How does a small protein hold on to a surface where greasy and charged groups sit side by side? The target here, an EthD domain-containing protein from Alphaproteobacteria, offers aromatic rings and other nonpolar side chains among acids and amides. Covering the former releases water favorably, while burying the latter without a partner carries a cost.

Target sequence: MIKVTILYPNTPGSKFDFDYYLSVHMPLSIARLGAAMTSITVERVVDPGAPWPSPQYTAICSFICESRAAYEAAFFPHMAELQADIPNYTDTEQVVLVSEIAIDHCTPATPADWTIAHA

Starting binder, a 90-residue helical miniprotein: GEEEEEDEEEKRELFDRAMREFEKELRKMQRKFEKKKKKNGKDEKAERKYRRRARRFFRNFHRWFRHFFDPVEDERFFERFRRLYNMFLR

Predicted starting complex, target first:
Amino acid sequence: MIKVTILYPNTPGSKFDFDYYLSVHMPLSIARLGAAMTSITVERVVDPGAPWPSPQYTAICSFICESRAAYEAAFFPHMAELQADIPNYTDTEQVVLVSEIAIDHCTPATPADWTIAHA
Amino acid sequence: GEEEEEDEEEKRELFDRAMREFEKELRKMQRKFEKKKKKNGKDEKAERKYRRRARRFFRNFHRWFRHFFDPVEDERFFERFRRLYNMFLR
């Protein structure tokens, strides 16, 4: 299983329109890619304030696909359309990471519910 | 192995489809700008906005594509990509 992670930079003067992203871009992305994705997470990066540095990223999107081939087959036909929408919500250049999932563990409400992911 | 050639063919077909959609989106961007220019006349701010959006679109598409394709082994991709850049941004 793979995880695709998209990081949107936080640089001085940069813009990220979360309302457009959540109400327009993400519904479009889900409509095009949703059958291939097993989960989707969108995150607002928390600014911890002084004395900590400003975060390097303002938004993160991640999703899981069964394989790299499944991701490619689902994304390639729609990539141009989805990327053409990016200027409508940000003026930054996103970073894309593709990862193999090594551990997939959820901390349960009680310790007895723990499940160990297989390698 | 022996099935590598069939996998390469499928990947090439996906690439060709992606490049057709890429060109289609570039043409949409260009048509929007030309329609605005016809209606409002010359507008340096609008032209700068169009060029900025198109350049980012090229850069993002190229960056994403390099995650999946080797520029040495898939020389056709980079030649086609270069031709599109010249068509829309020169």
């Amino acid at each position: 299983m793979i995880k695709v992670t998209i990081l949107y930079p936080n640089t001085p003067g940069s813009k990220f329109d979360f309302d457009y992203y959540l109400s327009v871009h993400m519904p479009l992305s889900i409509a095009r890619l949703g059958a291939a994705m097993t989960s989707i997470t969108v995150e607002r990066v928390v600014d911890p304030g002084a004395p900590w540095p400003s975060p390097q990223y303002t938004a993160i999107c991640s999703f899981i696909c069964e394989s790299r081939a499944a991701y490619e087959a689902a994304f390639f036909p729609h990539m141009a359309e989805l990327q053409a929408d990016i200027p409508n919500y940000t003026d930054t250049e996103q970073v894309v990471l593709v990862s193999e999932i090594a551990i997939d563990h959820c901390t349960p409400a009680t310790p007895a519910d723990w499940t160990i992911a297989h390698a | 192995g022996e099935e590598e050639e069939e996998d390469e063919e499928e990947k090439r077909e996906l690439f060709d489809r992606a490049m057709r959609e890429f060109e289609k989106e570039l043409r949409k961007m260009q048509r929007k700008f030309e329609k605005k220019k016809k209606k409002n006349g010359k507008d340096e701010k609008a032209e700068r906005k169009y060029r900025r959006r198109a350049r980012r679109f090229f850069r993002n598409f190229h960056r994403w594509f390099r995650h999946f394709f080797d520029p040495v082994e898939d020389e056709r991709f980079f030649e086609r990509f270069r031709r599109l850049y010249n068509m829309f941004l020169r």

All structures and binding outcomes here are computed predictions, not assay measurements. Each step mutates the binder and compares it with the parent, the best design so far.

Step 1. How does p.Arg17Ile compare with the parent in affinity?

Result: It is predicted to outperform the parent, and is carried forward. Both arginine and isoleucine at this first-helix position rest on target Pro77. A compact hydrocarbon plausibly suits proline's nonpolar ring better than a flexible, charged chain does. The gain comes even though binder Arg53 loses its hydrogen bond to target Asn88.

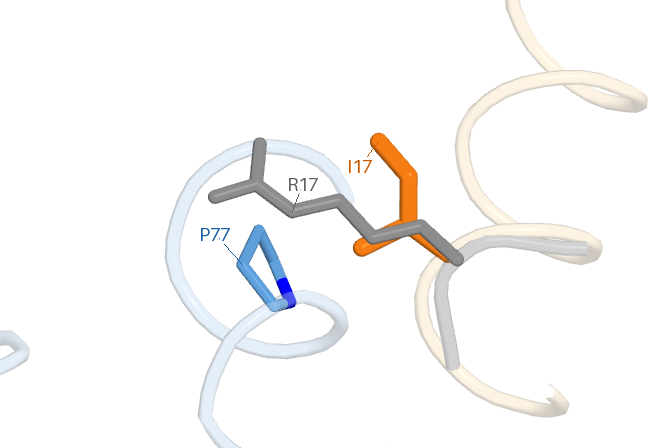
Binder p.Arg17Ile beside target Pro77, with the old side chain gray, the new one orange and target residues blue. Dashes in these pictures mark polar contacts in a single prediction; the discussion ignores those that don't recur across predictions.

Step 2. What do p.Arg55Glu and p.Arg56Phe do to recognition of the target?

Result: Predicted recognition improves, and both join the parent. In the second helix, position 55 has no lasting contact either way. Arg56 lies against target Pro87 and Asp91 and hydrogen-bonds to the backbone of Thr90 and Thr92. Phe56 gives up those bonds but covers target Ile86, Pro87, Asp91 and Thr92, while the bond from binder Arg53 returns. Broader nonpolar packing is a likely explanation, though neither mutation is tested alone.

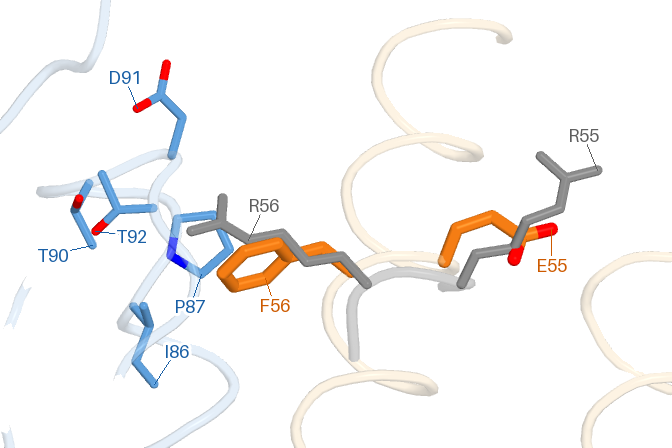
Binder p.Arg56Phe and p.Arg55Glu with target Ile86, Pro87, Thr90, Asp91 and Thr92.

Step 3. True or false: p.Glu25Thr with p.Trp64Asp changes binding very little.

Result: False; predicted binding deteriorates sharply. Trp64, in the second helix, reaches target Val4, Ile6, Phe75, Gln83 and Val96 and hydrogen-bonds to Gln94. Aspartate keeps only a hydrogen bond to Gln83, probably leaving a charge in greasy surroundings. In the first helix, Glu25 lies along target Ala80, Glu81 and Ala84, whereas the shorter threonine just grazes the alanines. Either loss could contribute.

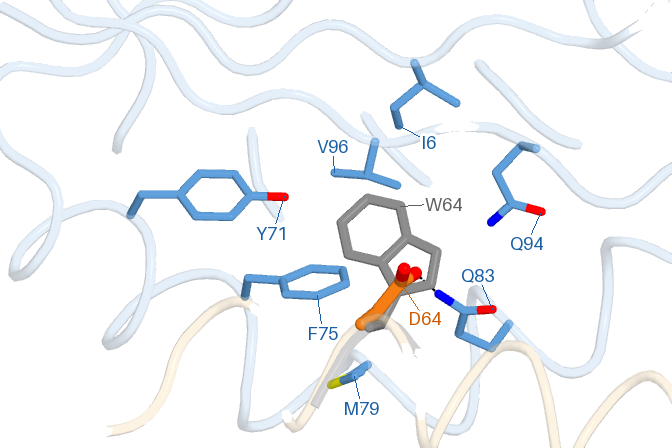
Binder p.Trp64Asp with target residues including Ile6, Phe75, Gln83 and Val96.

Step 4. Does the variant with p.Lys11Tyr and p.Trp64Ser bind more tightly or more loosely?

Result: More loosely, by prediction. In the first helix, Tyr11 replaces lysine's salt bridge to target Glu72 with a hydrogen bond and packing, and removes a positive charge near target Arg68. Ser64 touches target Met79 and bonds to Gln83, but seems too small to replace tryptophan's nonpolar surface. The two effects cannot be separated.

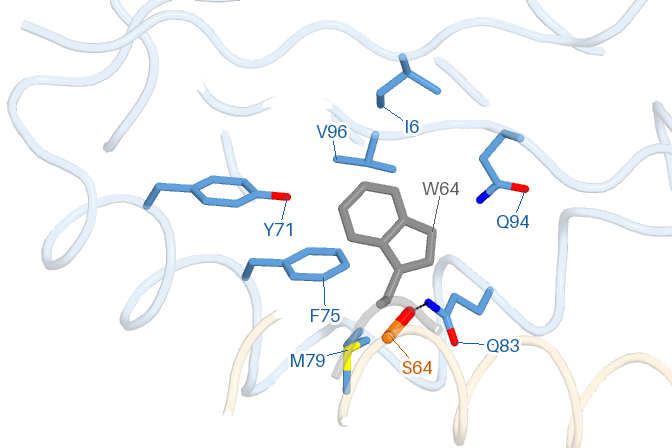
Binder p.Trp64Ser with target residues including Phe75, Met79 and Gln83.

Step 5. Does binding survive p.Glu10Arg intact?

Result: Yes, predicted binding is about unchanged, and the parent stays. Glu10, in the first helix, has no regular partner; arginine reaches target Ala69 and forms a salt bridge with Glu72. An exposed ion pair may barely repay the cost of displacing water and immobilizing a long side chain.

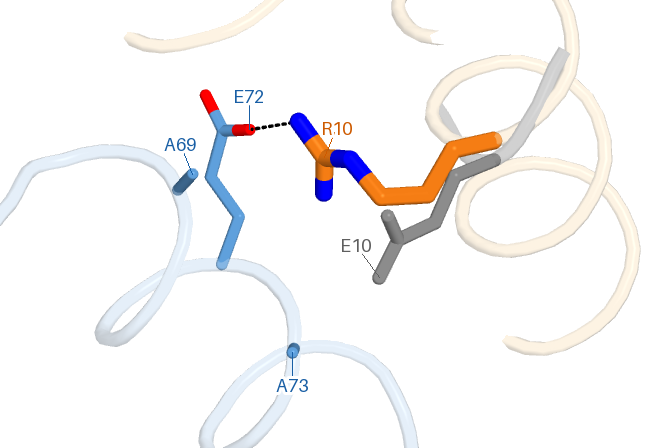
Binder p.Glu10Arg with target Ala69, Glu72 and Ala73.

Step 6. Are p.Leu14Gln, p.Ile17Lys and p.Phe68Asp together bad news for binding?

Result: Yes, predicted binding suffers badly. In the parent, Leu14 covers target Glu72, Ala73 and Phe76, Ile17 meets Pro77, and Phe68, ending the second helix, lies against Tyr71, Glu72 and Phe76. The variant cannot be placed reliably, so its contacts are unknown. Making all three positions polar presumably dismantles the nonpolar cluster around target Phe76.

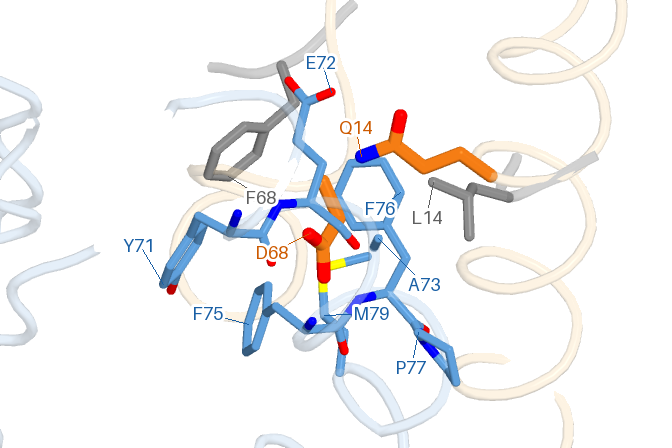
Binder p.Phe68Asp and p.Leu14Gln, overlaid on the parent's pose, near target Tyr71, Glu72, Ala73 and Phe76.

Step 7. How does the affinity of p.Glu9Arg compare with the parent's?

Result: The two match closely in the prediction, and the parent is retained. Neither side chain at this first-helix position engages the target consistently, which probably explains why reversing the charge matters so little.

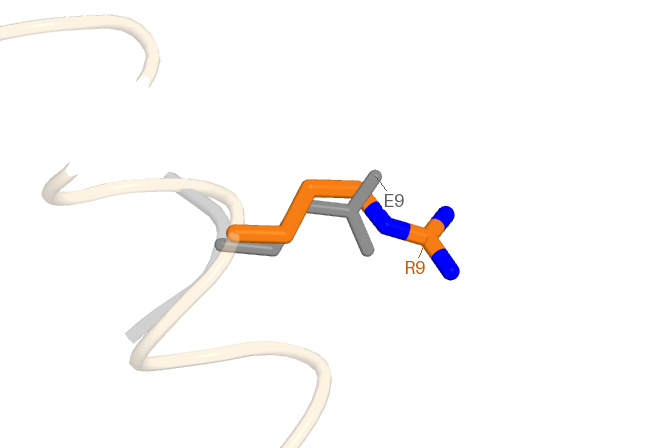
Binder p.Glu9Arg, with no target residue near enough to draw.

Step 8. How do p.Leu14Pro and p.Glu25Gln affect recognition?

Result: Computed recognition suffers. Gln25 keeps glutamate's contacts with target Ala80, Glu81 and Ala84. Pro14 retains target Phe76 but lets go of Glu72 and Ala73, and binder Arg53 loses its bond to target Asn88. Proline lacks the backbone hydrogen that a helix needs, making it the likelier cause, although this pair cannot prove it.

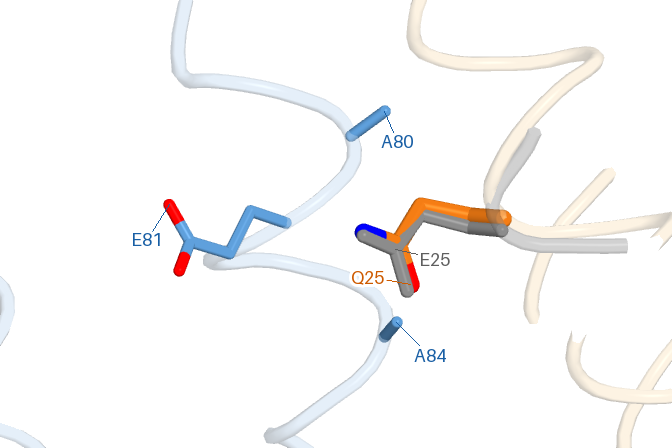
Binder p.Glu25Gln with target Ala80, Glu81 and Ala84.

Step 9. True or false: p.Arg63Glu makes little difference to binding.

Result: False; modelled binding deteriorates. Arg63, in the second helix, lies against target Glu93 and hydrogen-bonds to the backbone of Gln94. Glutamate instead touches target Val95 and Val96, bonding to the latter's backbone, and contacts shift elsewhere too. Repulsion from Glu93 is a reasonable inference, and the new contacts do not compensate.

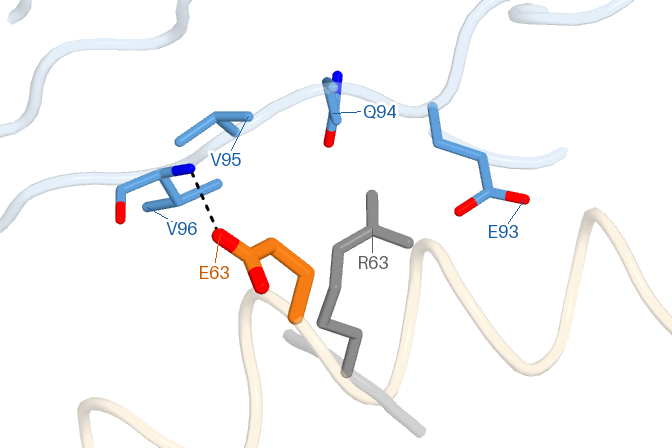
Binder p.Arg63Glu with target Glu93, Gln94, Val95 and Val96.

Step 10. Is binding tighter or looser with p.Phe68His?

Result: It is expected to be looser. Of phenylalanine's partners on the target, Tyr71, Glu72 and Phe76, histidine keeps only Phe76. Binder Phe15 gains a contact there, but binder Trp64 slips away from target Val4, Ile6 and Gln83. This single mutation suggests that a smaller, more polar ring both covers less and unsettles neighboring packing.

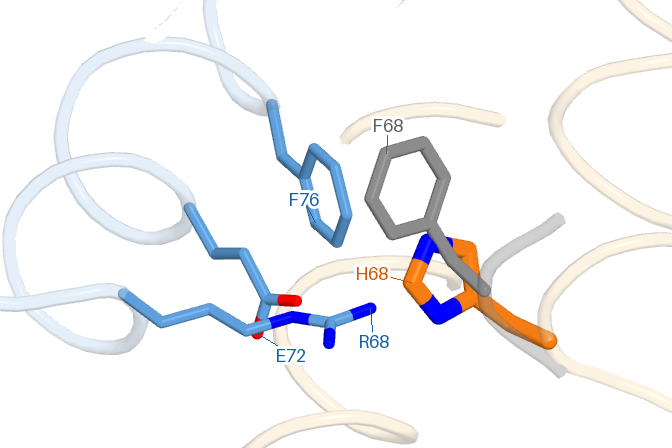
Binder p.Phe68His near target Arg68, Glu72 and Phe76, with the parent overlaid on the new pose.

Step 11. Does binding come through p.Gln30Lys, p.Lys45Glu and p.Trp64Asp intact?

Result: No, it is predicted to weaken. Positions 30 and 45, in the first and second helices, have no persistent target contact before or after. Asp64 again exchanges tryptophan's broad packing for a hydrogen bond to target Gln83, and binder Phe69 comes off target Phe76. Position 64 is the natural suspect, though it is not isolated.

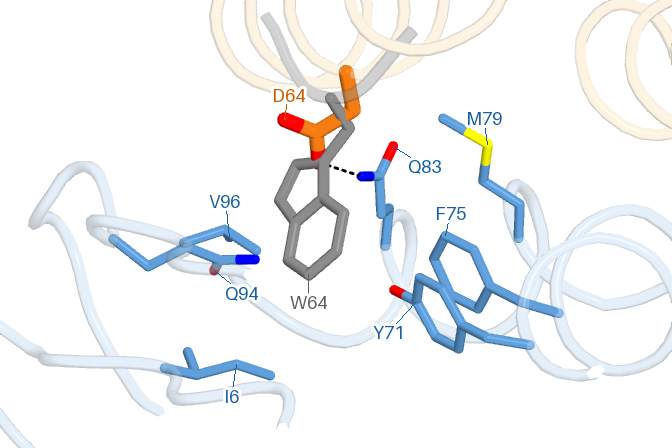
Binder p.Trp64Asp with target residues including Phe75, Met79, Gln83 and Gln94.

Step 12. Is pairing p.Phe56Trp with p.Phe61Met bad news for binding?

Result: No, the prediction is neutral, and neither is kept. Trp56 holds target Ile86 and Pro87, trading Asp91 and Thr92 for Gln83. Met61, also in the second helix, preserves phenylalanine's contacts with target Met79 and Ala80 and adds Gln83. Both positions may accept other large nonpolar groups, unless opposing effects cancel.

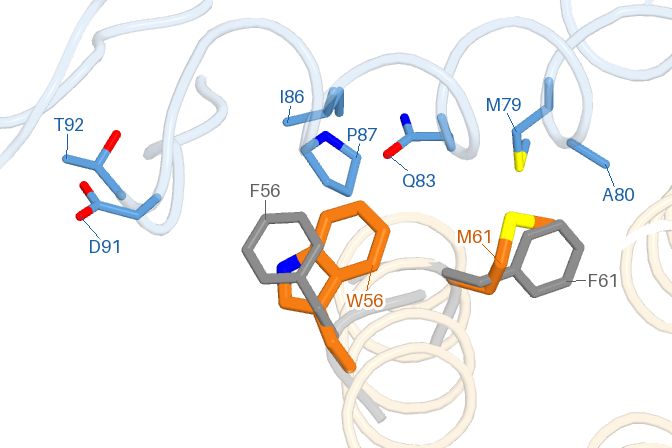
Binder p.Phe56Trp and p.Phe61Met with target residues including Met79, Ala80, Ile86 and Pro87.

Step 13. Where does p.Glu21Asp stand against the parent in affinity?

Result: It is computed to be about level, so the parent stands. Either acid at this first-helix position only brushes target Pro77 and Ala80, leaving little for shortening to disturb. Binder Leu14 loses target Glu72 and binder Ile17 loses Pro77, without evident cost.

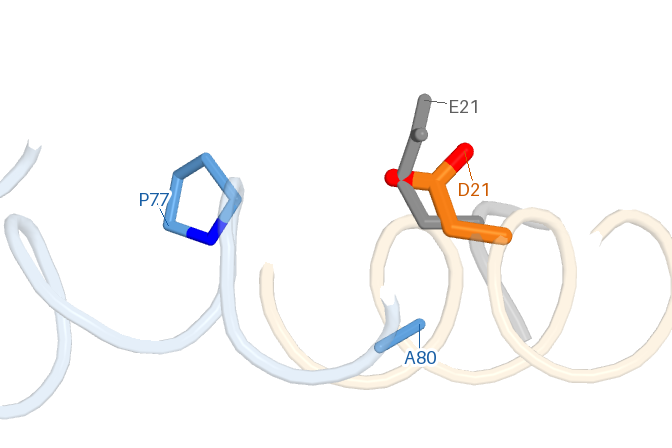
Binder p.Glu21Asp with target Pro77 and Ala80.

Step 14. What happens to recognition with p.Glu25Lys, p.Asn60Ser and p.Phe68Val?

Result: Predicted recognition suffers greatly. Lys25 keeps target Ala80 and Glu81 but loses Ala84. In the second helix, Ser60 turns asparagine's faint contacts into a hydrogen bond with target Gln83. Val68 still touches target Glu72 and Phe76 but misses Tyr71. Together with step 10, this suggests that position 68 needs size as well as nonpolar character, though all three mutations may contribute.

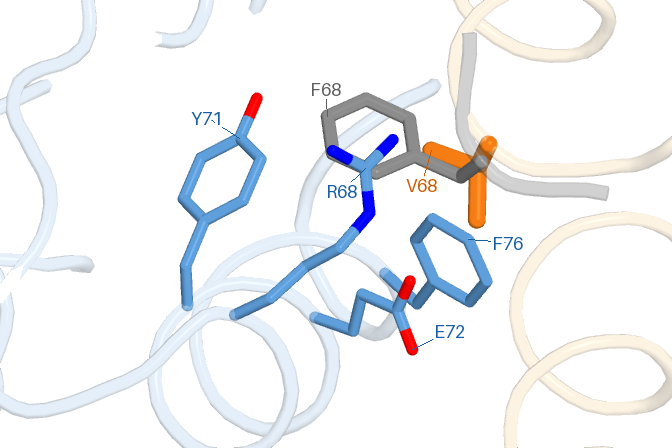
Binder p.Phe68Val with target Arg68, Tyr71, Glu72 and Phe76.

Step 15. True or false: p.Leu14His, p.Ile17Asp and p.Glu21Asp leave binding much as it is.

Result: False; predicted binding declines. His14 keeps target Ala73 and Phe76 but not Glu72, Asp17 abandons Pro77, and Asp21 remains peripheral. Since p.Glu21Asp alone is neutral, the likelier cause is added polarity at 14, 17 or both, facing a largely nonpolar surface.

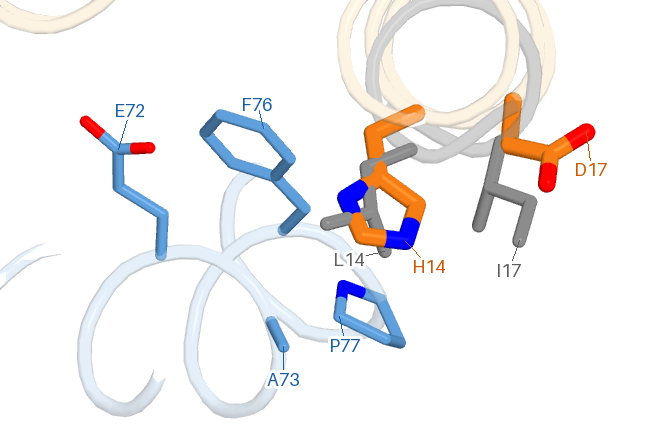
Binder p.Leu14His and p.Ile17Asp with target Glu72, Ala73, Phe76 and Pro77.

Step 16. Do p.Ala18Ile, p.Met29Tyr and p.Trp64Ile tighten or loosen binding?

Result: They tighten predicted binding, and all three enter the parent. In the first helix, Ile18 settles against target Phe76, which alanine scarcely reaches. Tyr29 keeps methionine's contact with target Ala84 and adds a hydrogen bond to its backbone. Ile64 gives up tryptophan's reach to target Val4, Ile6, Phe75 and Val96, resting on Met79, Gln83 and Gln94, while binder Phe68 picks up Phe75. No single mutation earns the credit, but tryptophan is dispensable in this combination.

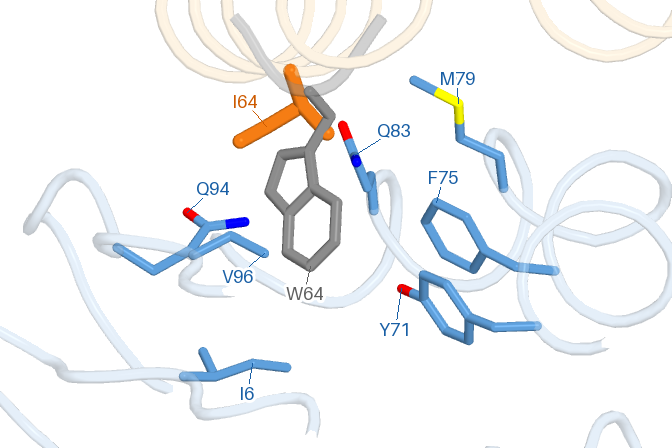
Binder p.Trp64Ile with target residues including Phe75, Met79, Gln83 and Gln94.

Step 17. Does binding withstand p.Glu10Arg, p.Lys24Arg and p.Ile64Asp?

Result: No, predicted binding weakens drastically. No dependable arrangement of the complex emerges, so new contacts cannot be read. First-helix positions 10 and 24 have no stable target partners in the parent, and p.Glu10Arg is neutral in step 5. Suspicion falls on placing a charge where Ile64 meets target Met79, Gln83 and Gln94.

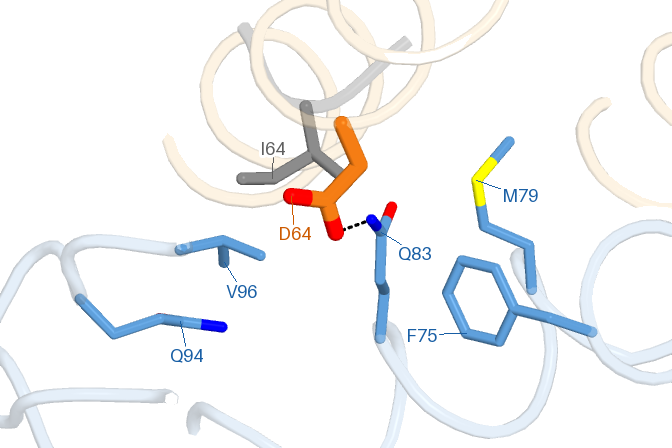
Binder p.Ile64Asp with target Phe75, Met79, Gln83, Gln94 and Val96.

Step 18. Are p.His67Phe and p.Phe78Tyr bad news for binding?

Result: Yes, modelled binding suffers severely. His67, in the second helix, lightly touches target Arg68 and Val96, while phenylalanine makes no lasting contact. Position 78, in the third helix, stays off the interface. Binder Ile64 loses target Gln94 and binder Phe68 loses Tyr71, but these modest changes do not explain so large a drop.

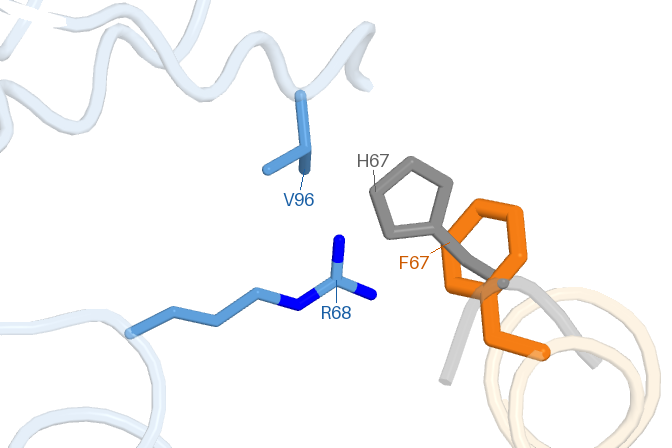
Binder p.His67Phe with target Arg68 and Val96.

The best design overall comes from step 16 and is predicted to bind far better than the start, with a confidently modelled interface. It carries p.Arg17Ile, p.Ala18Ile, p.Met29Tyr, p.Arg55Glu, p.Arg56Phe and p.Trp64Ile.

Final sequence: GEEEEEDEEEKRELFDIIMREFEKELRKYQRKFEKKKKKNGKDEKAERKYRRRAEFFFRNFHRIFRHFFDPVEDERFFERFRRLYNMFLR

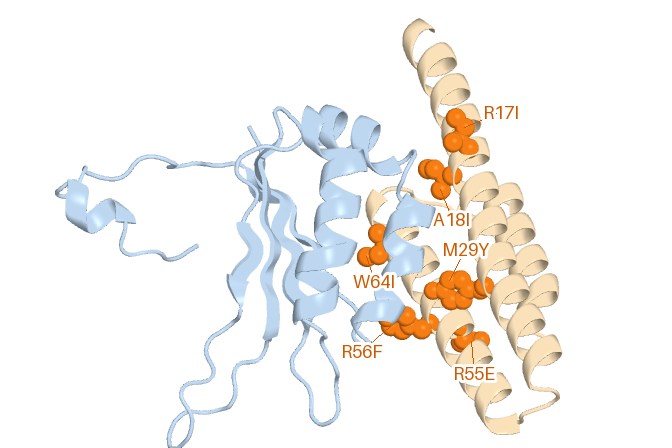
The final complex, with the target pale blue, the binder pale orange and side chains that differ from the start as orange spheres.

For this target, the predictions favor a nonpolar cluster around its Phe76, supplied by binder Leu14, Ile18, Phe68 and Phe69, with phenylalanine preferred at 68. Isoleucine beats arginine at nearby 17, although its contact with target Pro77 does not persist. Binder positions 61 and 64 suit sizeable nonpolar groups against target Met79, and 56 suits an aromatic ring over target Ile86 and Pro87.

Around these, the favored design places Glu25, Tyr29 and Phe57 against target Ala84, Arg53 beside target Asn88, and Arg63 in a salt bridge with target Glu93.

The predictions argue against glutamate at binder 63 and histidine at 68. Less directly, from combined mutations, they discourage aspartate or serine at 64, aspartate or valine at 68, polar residues at 14 and 17, proline at 14, and pairing Phe67 with Tyr78. Charge reversals at 9 or 10 offer no predicted gain, even when they add a salt bridge.